The target is a DUF3303 domain-containing protein from Burkholderiales.

Target sequence: MKFMLTFTWATDARIRDEAVQRFQETGGIPPDGVTLLGRWTKADLSGGFDLLETDDVRKLTEFAYMWSDLMKLEITPVAEDQDLGAVFQAVAK

Starting minibinder sequence: MSEREKVEAKIARLERYIRAMERQLRASLRRFREDPEVRENPGQYRMFKNTFGYTEFFYQKTKRRLRRARRRLRRLQ

A model of the two together, with the target as the first chain:
Amino acid sequence: MKFMLTFTWATDARIRDEAVQRFQETGGIPPDGVTLLGRWTKADLSGGFDLLETDDVRKLTEFAYMWSDLMKLEITPVAEDQDLGAVFQAVAK
Amino acid sequence: MSEREKVEAKIARLERYIRAMERQLRASLRRFREDPEVRENPGQYRMFKNTFGYTEFFYQKTKRRLRRARRRLRRLQ
């Protein structure tokens, strides 16, 4: 199942700098059980988006918790075009 | 904490990061091999390439850091 994790850097420069340092040290790679499929930075540098895949939402929450000391995070389940196609086929029956 | 203990802790952290990065790289390659949408959709192919390249960069960097930390530990023994 796929999720969009939206993250926002803190406005406090000290917290933002700490988050950047942790990001540079760890690569922001999610823990075992969560796969990073894509990463984007907002053009205003205020934050970004991770497209994630997991079958265990607890691992996703753990990933968000590991970063929640330094930034605001939101998690949204997402569907892709192939998922939409399957739904449209199912409901047309 | 002694210098030796600090270096041992760093080695353990780097080993965990490397395992996570290896799993991510394997999962990305599996998707590329097994999902024709990843290969055939230009947007998904670009996402795969970018994510794989990003993860590979941090993987190589972290392996270098681990080799240096292991050399440092040997000098402290």
């Amino acid at each position: 199942m796929k999720f969009m994790l939206t993250f926002t850097w803190a406005t406090d420069a000290r917290i933002r700098d700490e988050a950047v340092q942790r990001f540079q040290e760890t690569g922001g790679i999610p823990p075992d059980g969560v796969t990073l499929l894509g990463r984007w930075t907002k053009a205003d540098l205020s934050g970004g988006f991770d497209l994630l895949e997991t079958d265990d939402v607890r691992k996703l929450t753990e990933f968000a918790y590991m970063w929640s000391d330094l930034m605001k995070l939101e998690i949204t389940p997402v569907a892709e075009d192939q998922d939409l196609g399957a739904v449209f086929q199912a409901v047309a029956k | 904490m002694s210098e030796r203990e600090k270096v041992e802790a760093k080695i353990a952290r780097l080993e965990r990061y490397i395992r996570a990065m290896e799993r991510q790289l394997r999962a990305s390659l599996r998707r590329f091999r097994e999902d024709p949408e990843v290969r055939e959709n230009p947007g998904q192919y670009r996402m795969f390439k970018n994510t794989f390249g990003y993860t590979e960069f941090f993987y190589q960097k972290t392996k270098r850091r681990l080799r240096r930390a292991r050399r440092r530990l040997r000098r402290l023994q």

Every structure and binding outcome here is a computed prediction, and nothing has been measured.

Does the T51S/Y54N candidate represent an improvement in binding? No, it is a predicted regression. On the starting binder's third helix, Thr51 packs against target Leu36 and Leu37 and hydrogen-bonds to the Leu37 backbone. Binder Tyr54 rests on target Phe23, Gly27 and Ile29, with hydrogen bonds to Arg39 and the Gly27 backbone. The candidate cannot be placed reliably, perhaps because both substitutions remove packing surface at once. The starting design remains the incumbent.

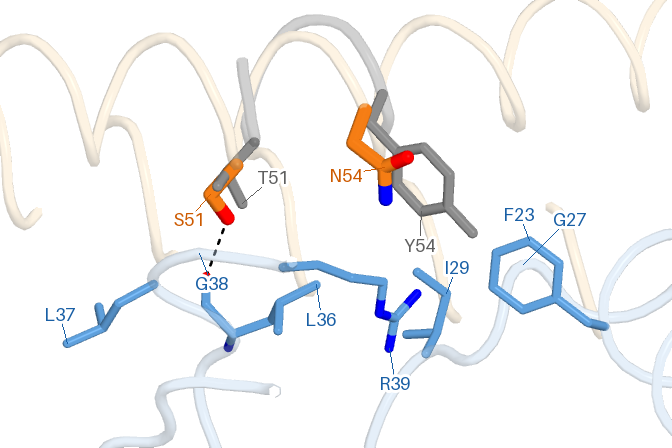
T51S/Y54N near target Phe23, Leu36, Leu37 and Arg39, with old side chains gray, new ones orange and target residues blue. In every panel, a dashed line is a polar contact in that particular model; the text goes by what most predictions agree on, which may be fewer bonds.

Does Q44E/Y54N leave binding unchanged? Yes, predicted binding is about the same, and the incumbent stays. Binder Gln44 only grazes target Glu80, and glutamate puts a like charge there. Asn54 keeps no steady contact, but binder Phe58 gains packing on target Phe23, as does Arg65 on target Glu25. These neighbours may compensate for the missing tyrosine.

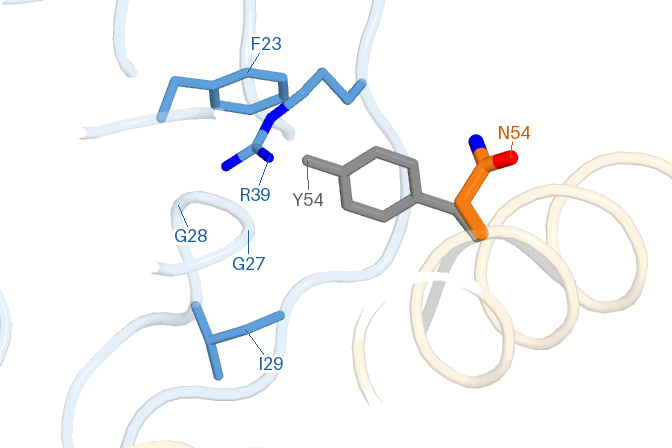
Y54N beside target Phe23, Gly27, Ile29 and Arg39.

Does M21H/F58W confer improved recognition of the target? No, modelled recognition is essentially unaffected, so neither substitution is kept. On the binder's first helix, His21 packs on target Ile29 as methionine does. Trp58 retains phenylalanine's contacts with target Gln24 and Gly27, and its larger ring reaches Phe23. Binder Tyr54, however, loses packing on target Gly27 and Ile29, so gains and losses may cancel.

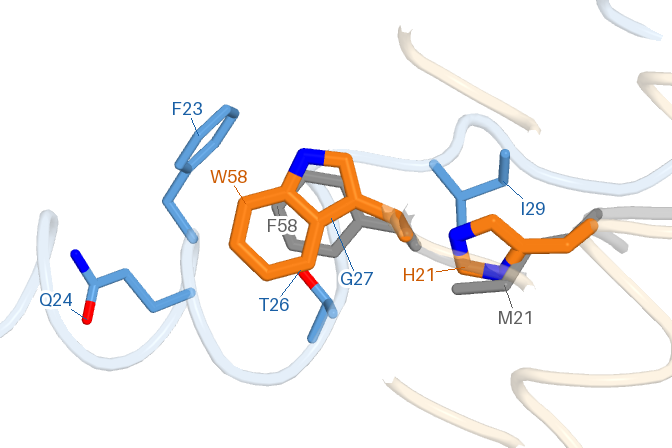
M21H/F58W with target Phe23, Gln24, Gly27 and Ile29.

What's the likely effect of R13H/Q24K? A large loss in predicted binding, and the candidate is dropped. Binder Arg13 only brushes target Glu25, whereas binder Gln24 packs on target Leu36 and hydrogen-bonds to its backbone. An amide can both donate and accept hydrogen bonds, while lysine only donates and brings a charge. That makes Q24K the stronger suspect, although it is not tested alone and no dependable pose emerges.

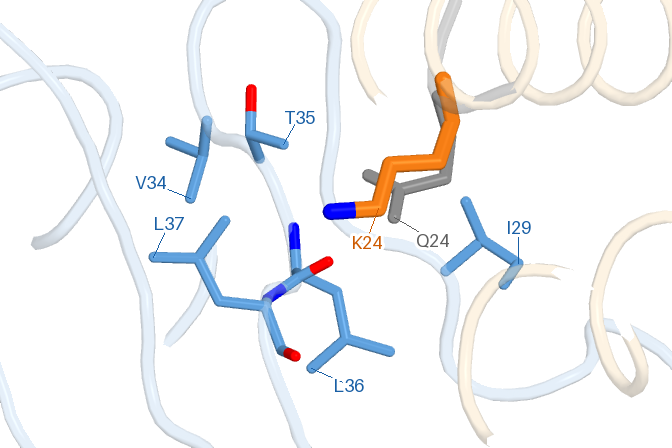
Q24K, laid onto the earlier design's pose, near target Val34, Thr35 and Leu36.

Would R31E/K61S be a step backward for this binder? Yes, predicted binding worsens, and the incumbent holds. Binder Arg31 lies against target Leu37, close to the like charge of Lys2, and binder Lys61 hydrogen-bonds to the target's Gln24 backbone. Glutamate might suit Lys2, but target Glu53 is also nearby, and serine is probably too short to replace lysine. With the pose uncertain, either substitution could be responsible.

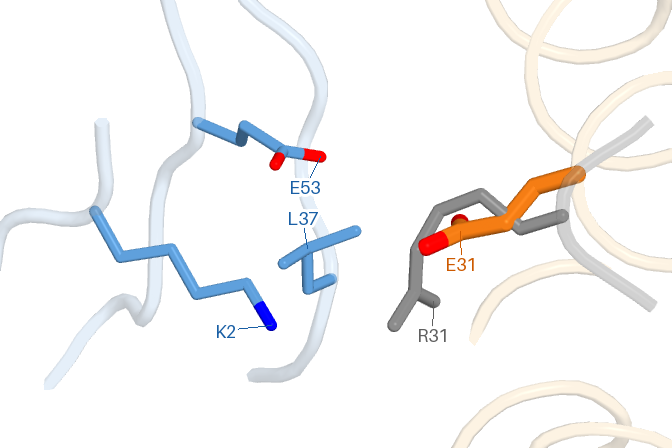
R31E near target Lys2, Leu37 and Glu53.

Is S28R/R65D an improvement? No, it is a severe predicted regression and is discarded. Binder Ser28 has only slight contact with target Leu36, while binder Arg65 forms a salt bridge and a backbone hydrogen bond with target Glu25. The candidate has no convincing placement. Aspartate plausibly turns attraction into repulsion, and arginine at 28 may crowd the target's strand.

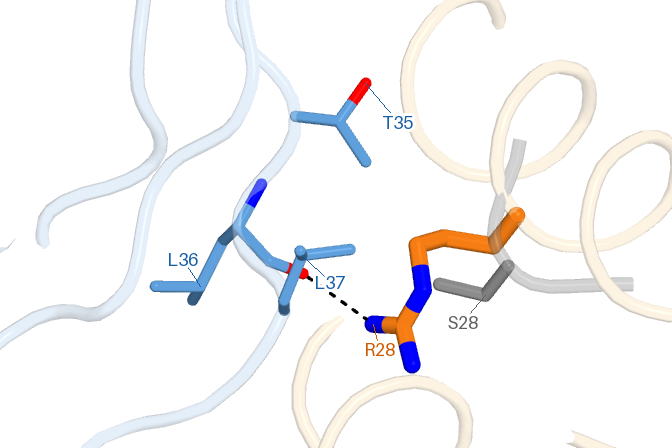
S28R beside target Thr35, Leu36 and Leu37.

Does A20Y/A27R leave binding as it is? No, predicted binding goes down, so the alanines stay. Both lie on the binder's first helix, with Ala20 skimming target Ile29 and Pro30 and Ala27 packing on Thr35. Bulky replacements may hold the helix away from the target, though the pose is too uncertain to confirm this.

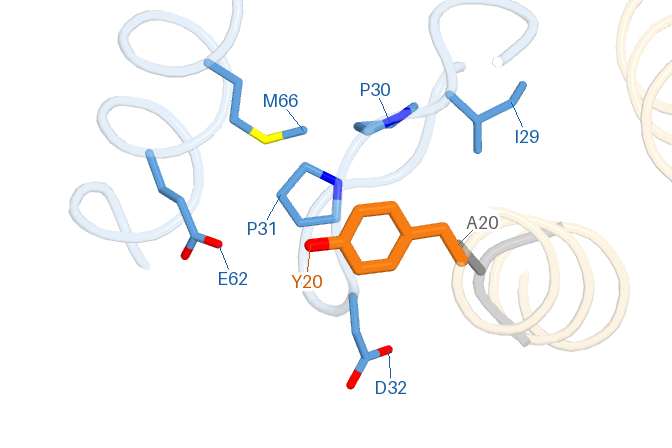
A20Y near target Ile29, Pro30, Pro31 and Asp32.

Does M47L/T51S/Y54N improve recognition? No, predicted recognition worsens, and the starting design is retained. Binder Met47 packs on target Gly38, Trp40 and Leu51, and leucine offers similar hydrophobicity with less reach. Like T51S/Y54N, this candidate finds no reliable pose. Leucine does not rescue that pair, but the result says little about leucine itself.

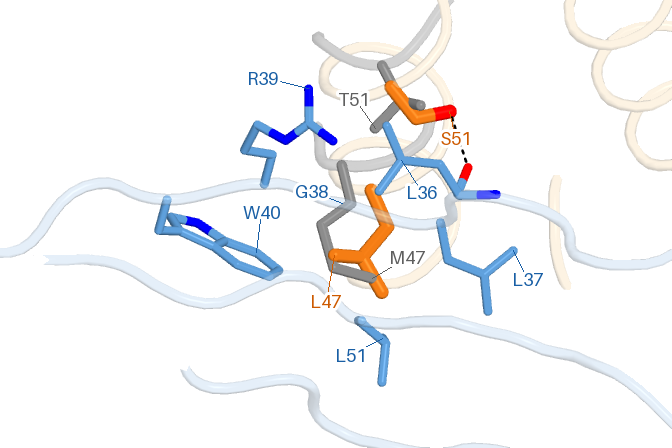
M47L/T51S with target Leu36, Leu37, Gly38, Trp40 and Leu51.

What is T51H/Y54S likely to do? It brings a large predicted loss in binding and is set aside. Histidine puts a ring where binder Thr51 fits closely against target Leu36 and Leu37, while serine removes the ring that binder Tyr54 lays on target Phe23. Crowding at one site and a gap at the next could explain why no trustworthy pose appears.

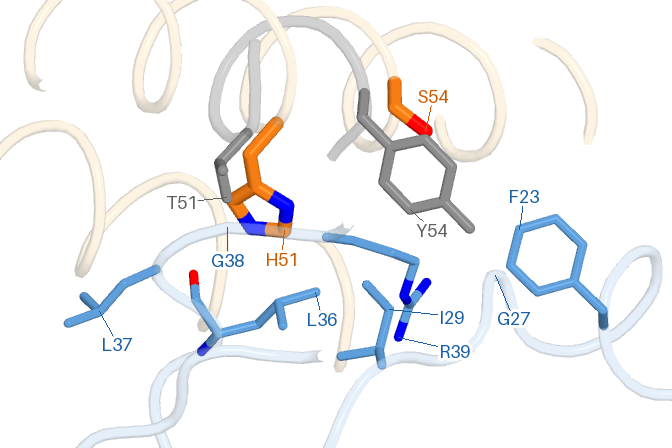
T51H/Y54S near target Phe23, Gly27, Leu36, Leu37 and Arg39.

Would S28N/Q44H/F58Y be a step backward? No, in the prediction it is more like standing still, and the incumbent stays. Binder Asn28 only grazes target Thr35 and Leu36, and His44 is as loosely engaged with target Glu80 as glutamine is. Tyr58 covers target Gln24 and Gly27 just as phenylalanine does, with no evident partner for its hydroxyl.

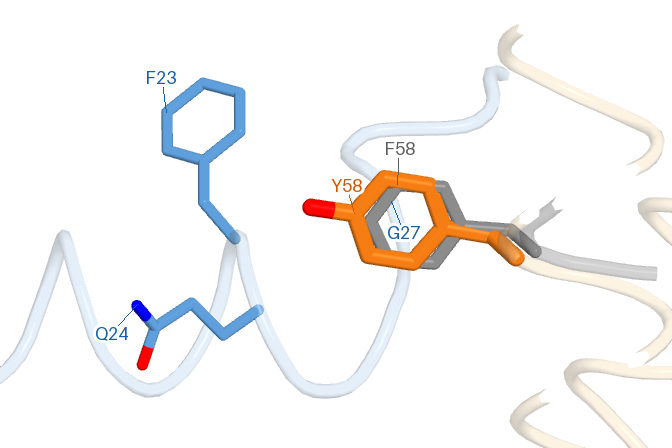
F58Y beside target Phe23, Gln24 and Gly27.

Does M21H/S28Q/T51S represent an improvement? Yes, predicted binding improves, and this becomes the incumbent. Binder His21 keeps the packing on target Ile29, while Gln28, longer than serine or asparagine, hydrogen-bonds to the target's Leu36 backbone. Ser51 gives up threonine's packing but bonds to the backbone of target Leu37 and Gly38. Binder Gln24 gains a bond to the target's Val34 backbone, although Met47 loses some packing. Better hydrogen bonding along this stretch may explain the gain, but no substitution is isolated.

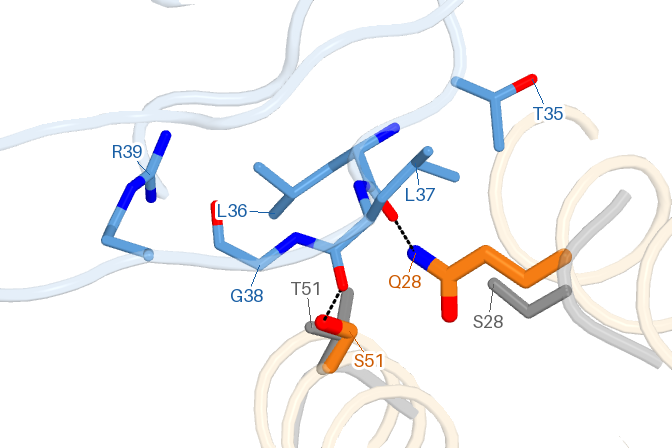
S28Q/T51S along target Thr35, Leu36, Leu37 and Gly38.

Does Q28M/Y54F/T55I leave binding unchanged? No, predicted binding falls, and the candidate is not kept. Binder Met28 loses glutamine's bond to the target's Leu36 backbone. Phe54 still packs on target Phe23 and Arg39, but lacks tyrosine's hydrogen bonds to Gly27 and Arg39. Ile55 packs on target Ile29 and Leu36, where threonine only brushes Ile29. The added hydrophobic contact apparently fails to offset the lost polar ones.

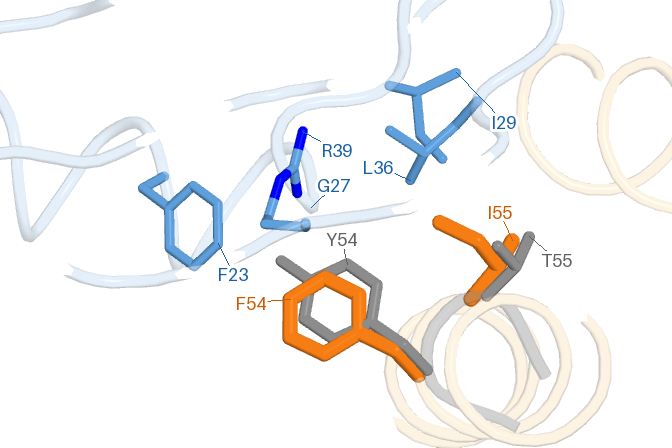
Y54F/T55I with target Phe23, Gly27, Ile29, Leu36 and Arg39.

Does Y17N/H21M/S51T confer improved recognition? Yes, modelled recognition improves, and all three substitutions carry forward. Binder Tyr17 packs on target Glu25 and Thr26, and asparagine keeps the Thr26 contact while hydrogen-bonding to the Glu25 backbone. The restored Met21 touches target Thr26 as well as Ile29. Thr51 trades the bond to target Gly38 for renewed packing on Leu36 and Leu37, and binder Met47 packs more widely. Since positions 21 and 51 have reverted, the previous gain evidently does not require His21 or Ser51.

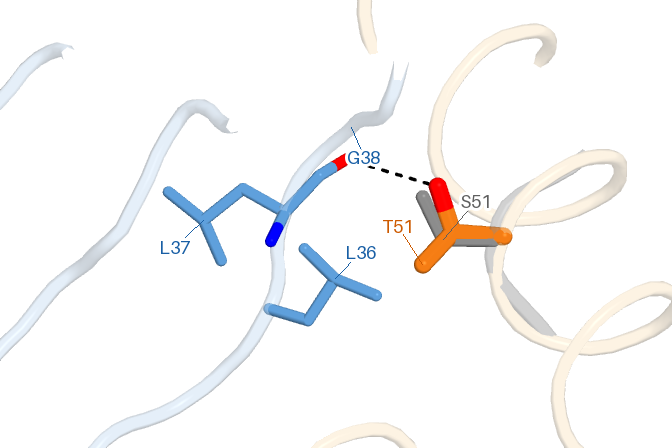
S51T against target Leu36, Leu37 and Gly38.

What's the likely effect of Q44K/M47L? Likely a gain in binding, which makes this the incumbent. Binder Lys44 forms a salt bridge with target Glu80, which glutamine only grazes. Leu47 keeps methionine's packing on target Leu37, Gly38 and Trp40 but lets go of Leu51. The new charge pair is the more obvious explanation, though the substitutions are not separated.

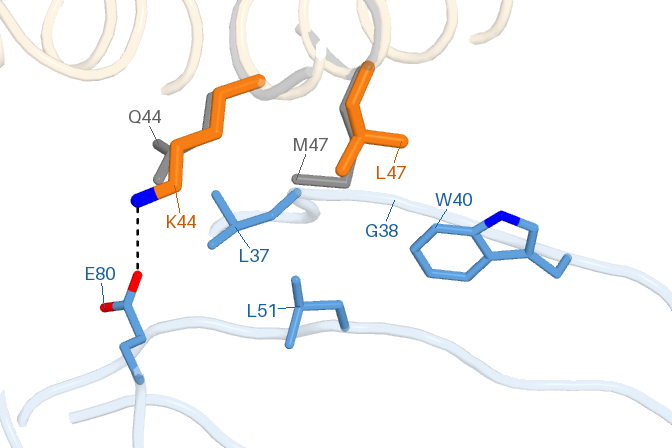
Q44K/M47L with target Leu37, Gly38, Trp40, Leu51 and Glu80.

Would R31Q/L47S/T55I be a step backward? Yes, predicted binding worsens sharply, and the incumbent stands. Binder Gln31 still packs on target Leu37 but forfeits the salt bridge that Arg31 now makes with Glu53. Ser47 bonds to the target's Leu37 backbone yet abandons leucine's packing on Leu37, Gly38 and Trp40. Binder Thr51 also loses its hold on target Leu37. These losses probably far outweigh the firmer contact between binder Ile55 and target Ile29.

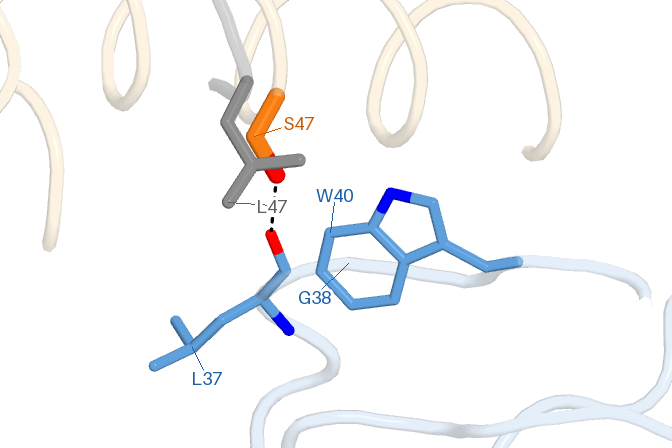
L47S beside target Leu37, Gly38 and Trp40.

Is R31Y/K44N/F58L an improvement? No, it is a predicted regression and is not adopted. Binder Tyr31 hydrogen-bonds to target Lys2 and packs on Lys2, Leu37 and Glu53, but cannot form arginine's salt bridge. Asn44 loses the bridge to target Glu80, and Leu58 keeps contact with target Gly27 but not Gln24. New contacts elsewhere seem unable to make up for the lost charge pairs and aromatic packing.

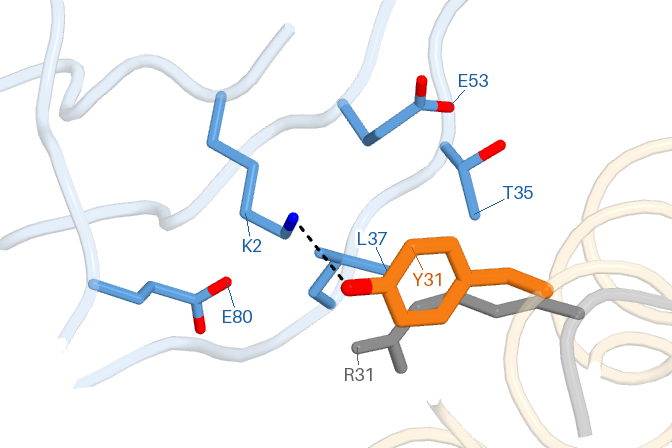
R31Y near target Lys2, Leu37 and Glu53.

Which design comes out best overall? It is the starting binder with Y17N/S28Q/Q44K/M47L, which has a confidently modelled interface and far better predicted binding than the start.

Final sequence: MSEREKVEAKIARLERNIRAMERQLRAQLRRFREDPEVRENPGKYRLFKNTFGYTEFFYQKTKRRLRRARRRLRRLQ

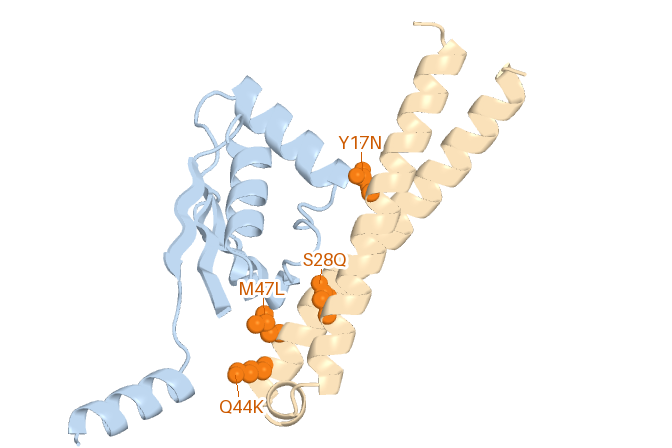
The final complex, with the target pale blue, the binder pale orange and side chains that differ from the start shown as orange spheres.

What does this target want from a binder? The predictions favor close packing and backbone hydrogen bonds along target Val34 to Trp40. Binder Gln24 supplies an amide, position 47 a hydrophobic leucine or methionine, and position 51 a small hydroxyl-bearing residue, preferably threonine. Gln28 accompanies the gains, although its backbone bond is not evident in the final model.

Around target Phe23 to Gly27, the predictions favor binder Asn17 and Met21, a tyrosine at 54 that both packs and hydrogen-bonds, an aromatic ring at 58, and Lys61 reaching target Gln24. Positive side chains meet the surrounding acids, with binder Arg13, Arg23, Arg31 and Lys44 pairing with target Glu25, Asp32, Glu53 and Glu80, respectively.

With the caution that every substitution is tried in company, the predictions argue against bulk at binder positions 20, 27 and 51, lysine at 24, arginine at 28, serine at 47 and an acid at 65. They also disfavor shrinking 51 and 54 together, or trading salt bridges and hydrogen bonds for extra packing.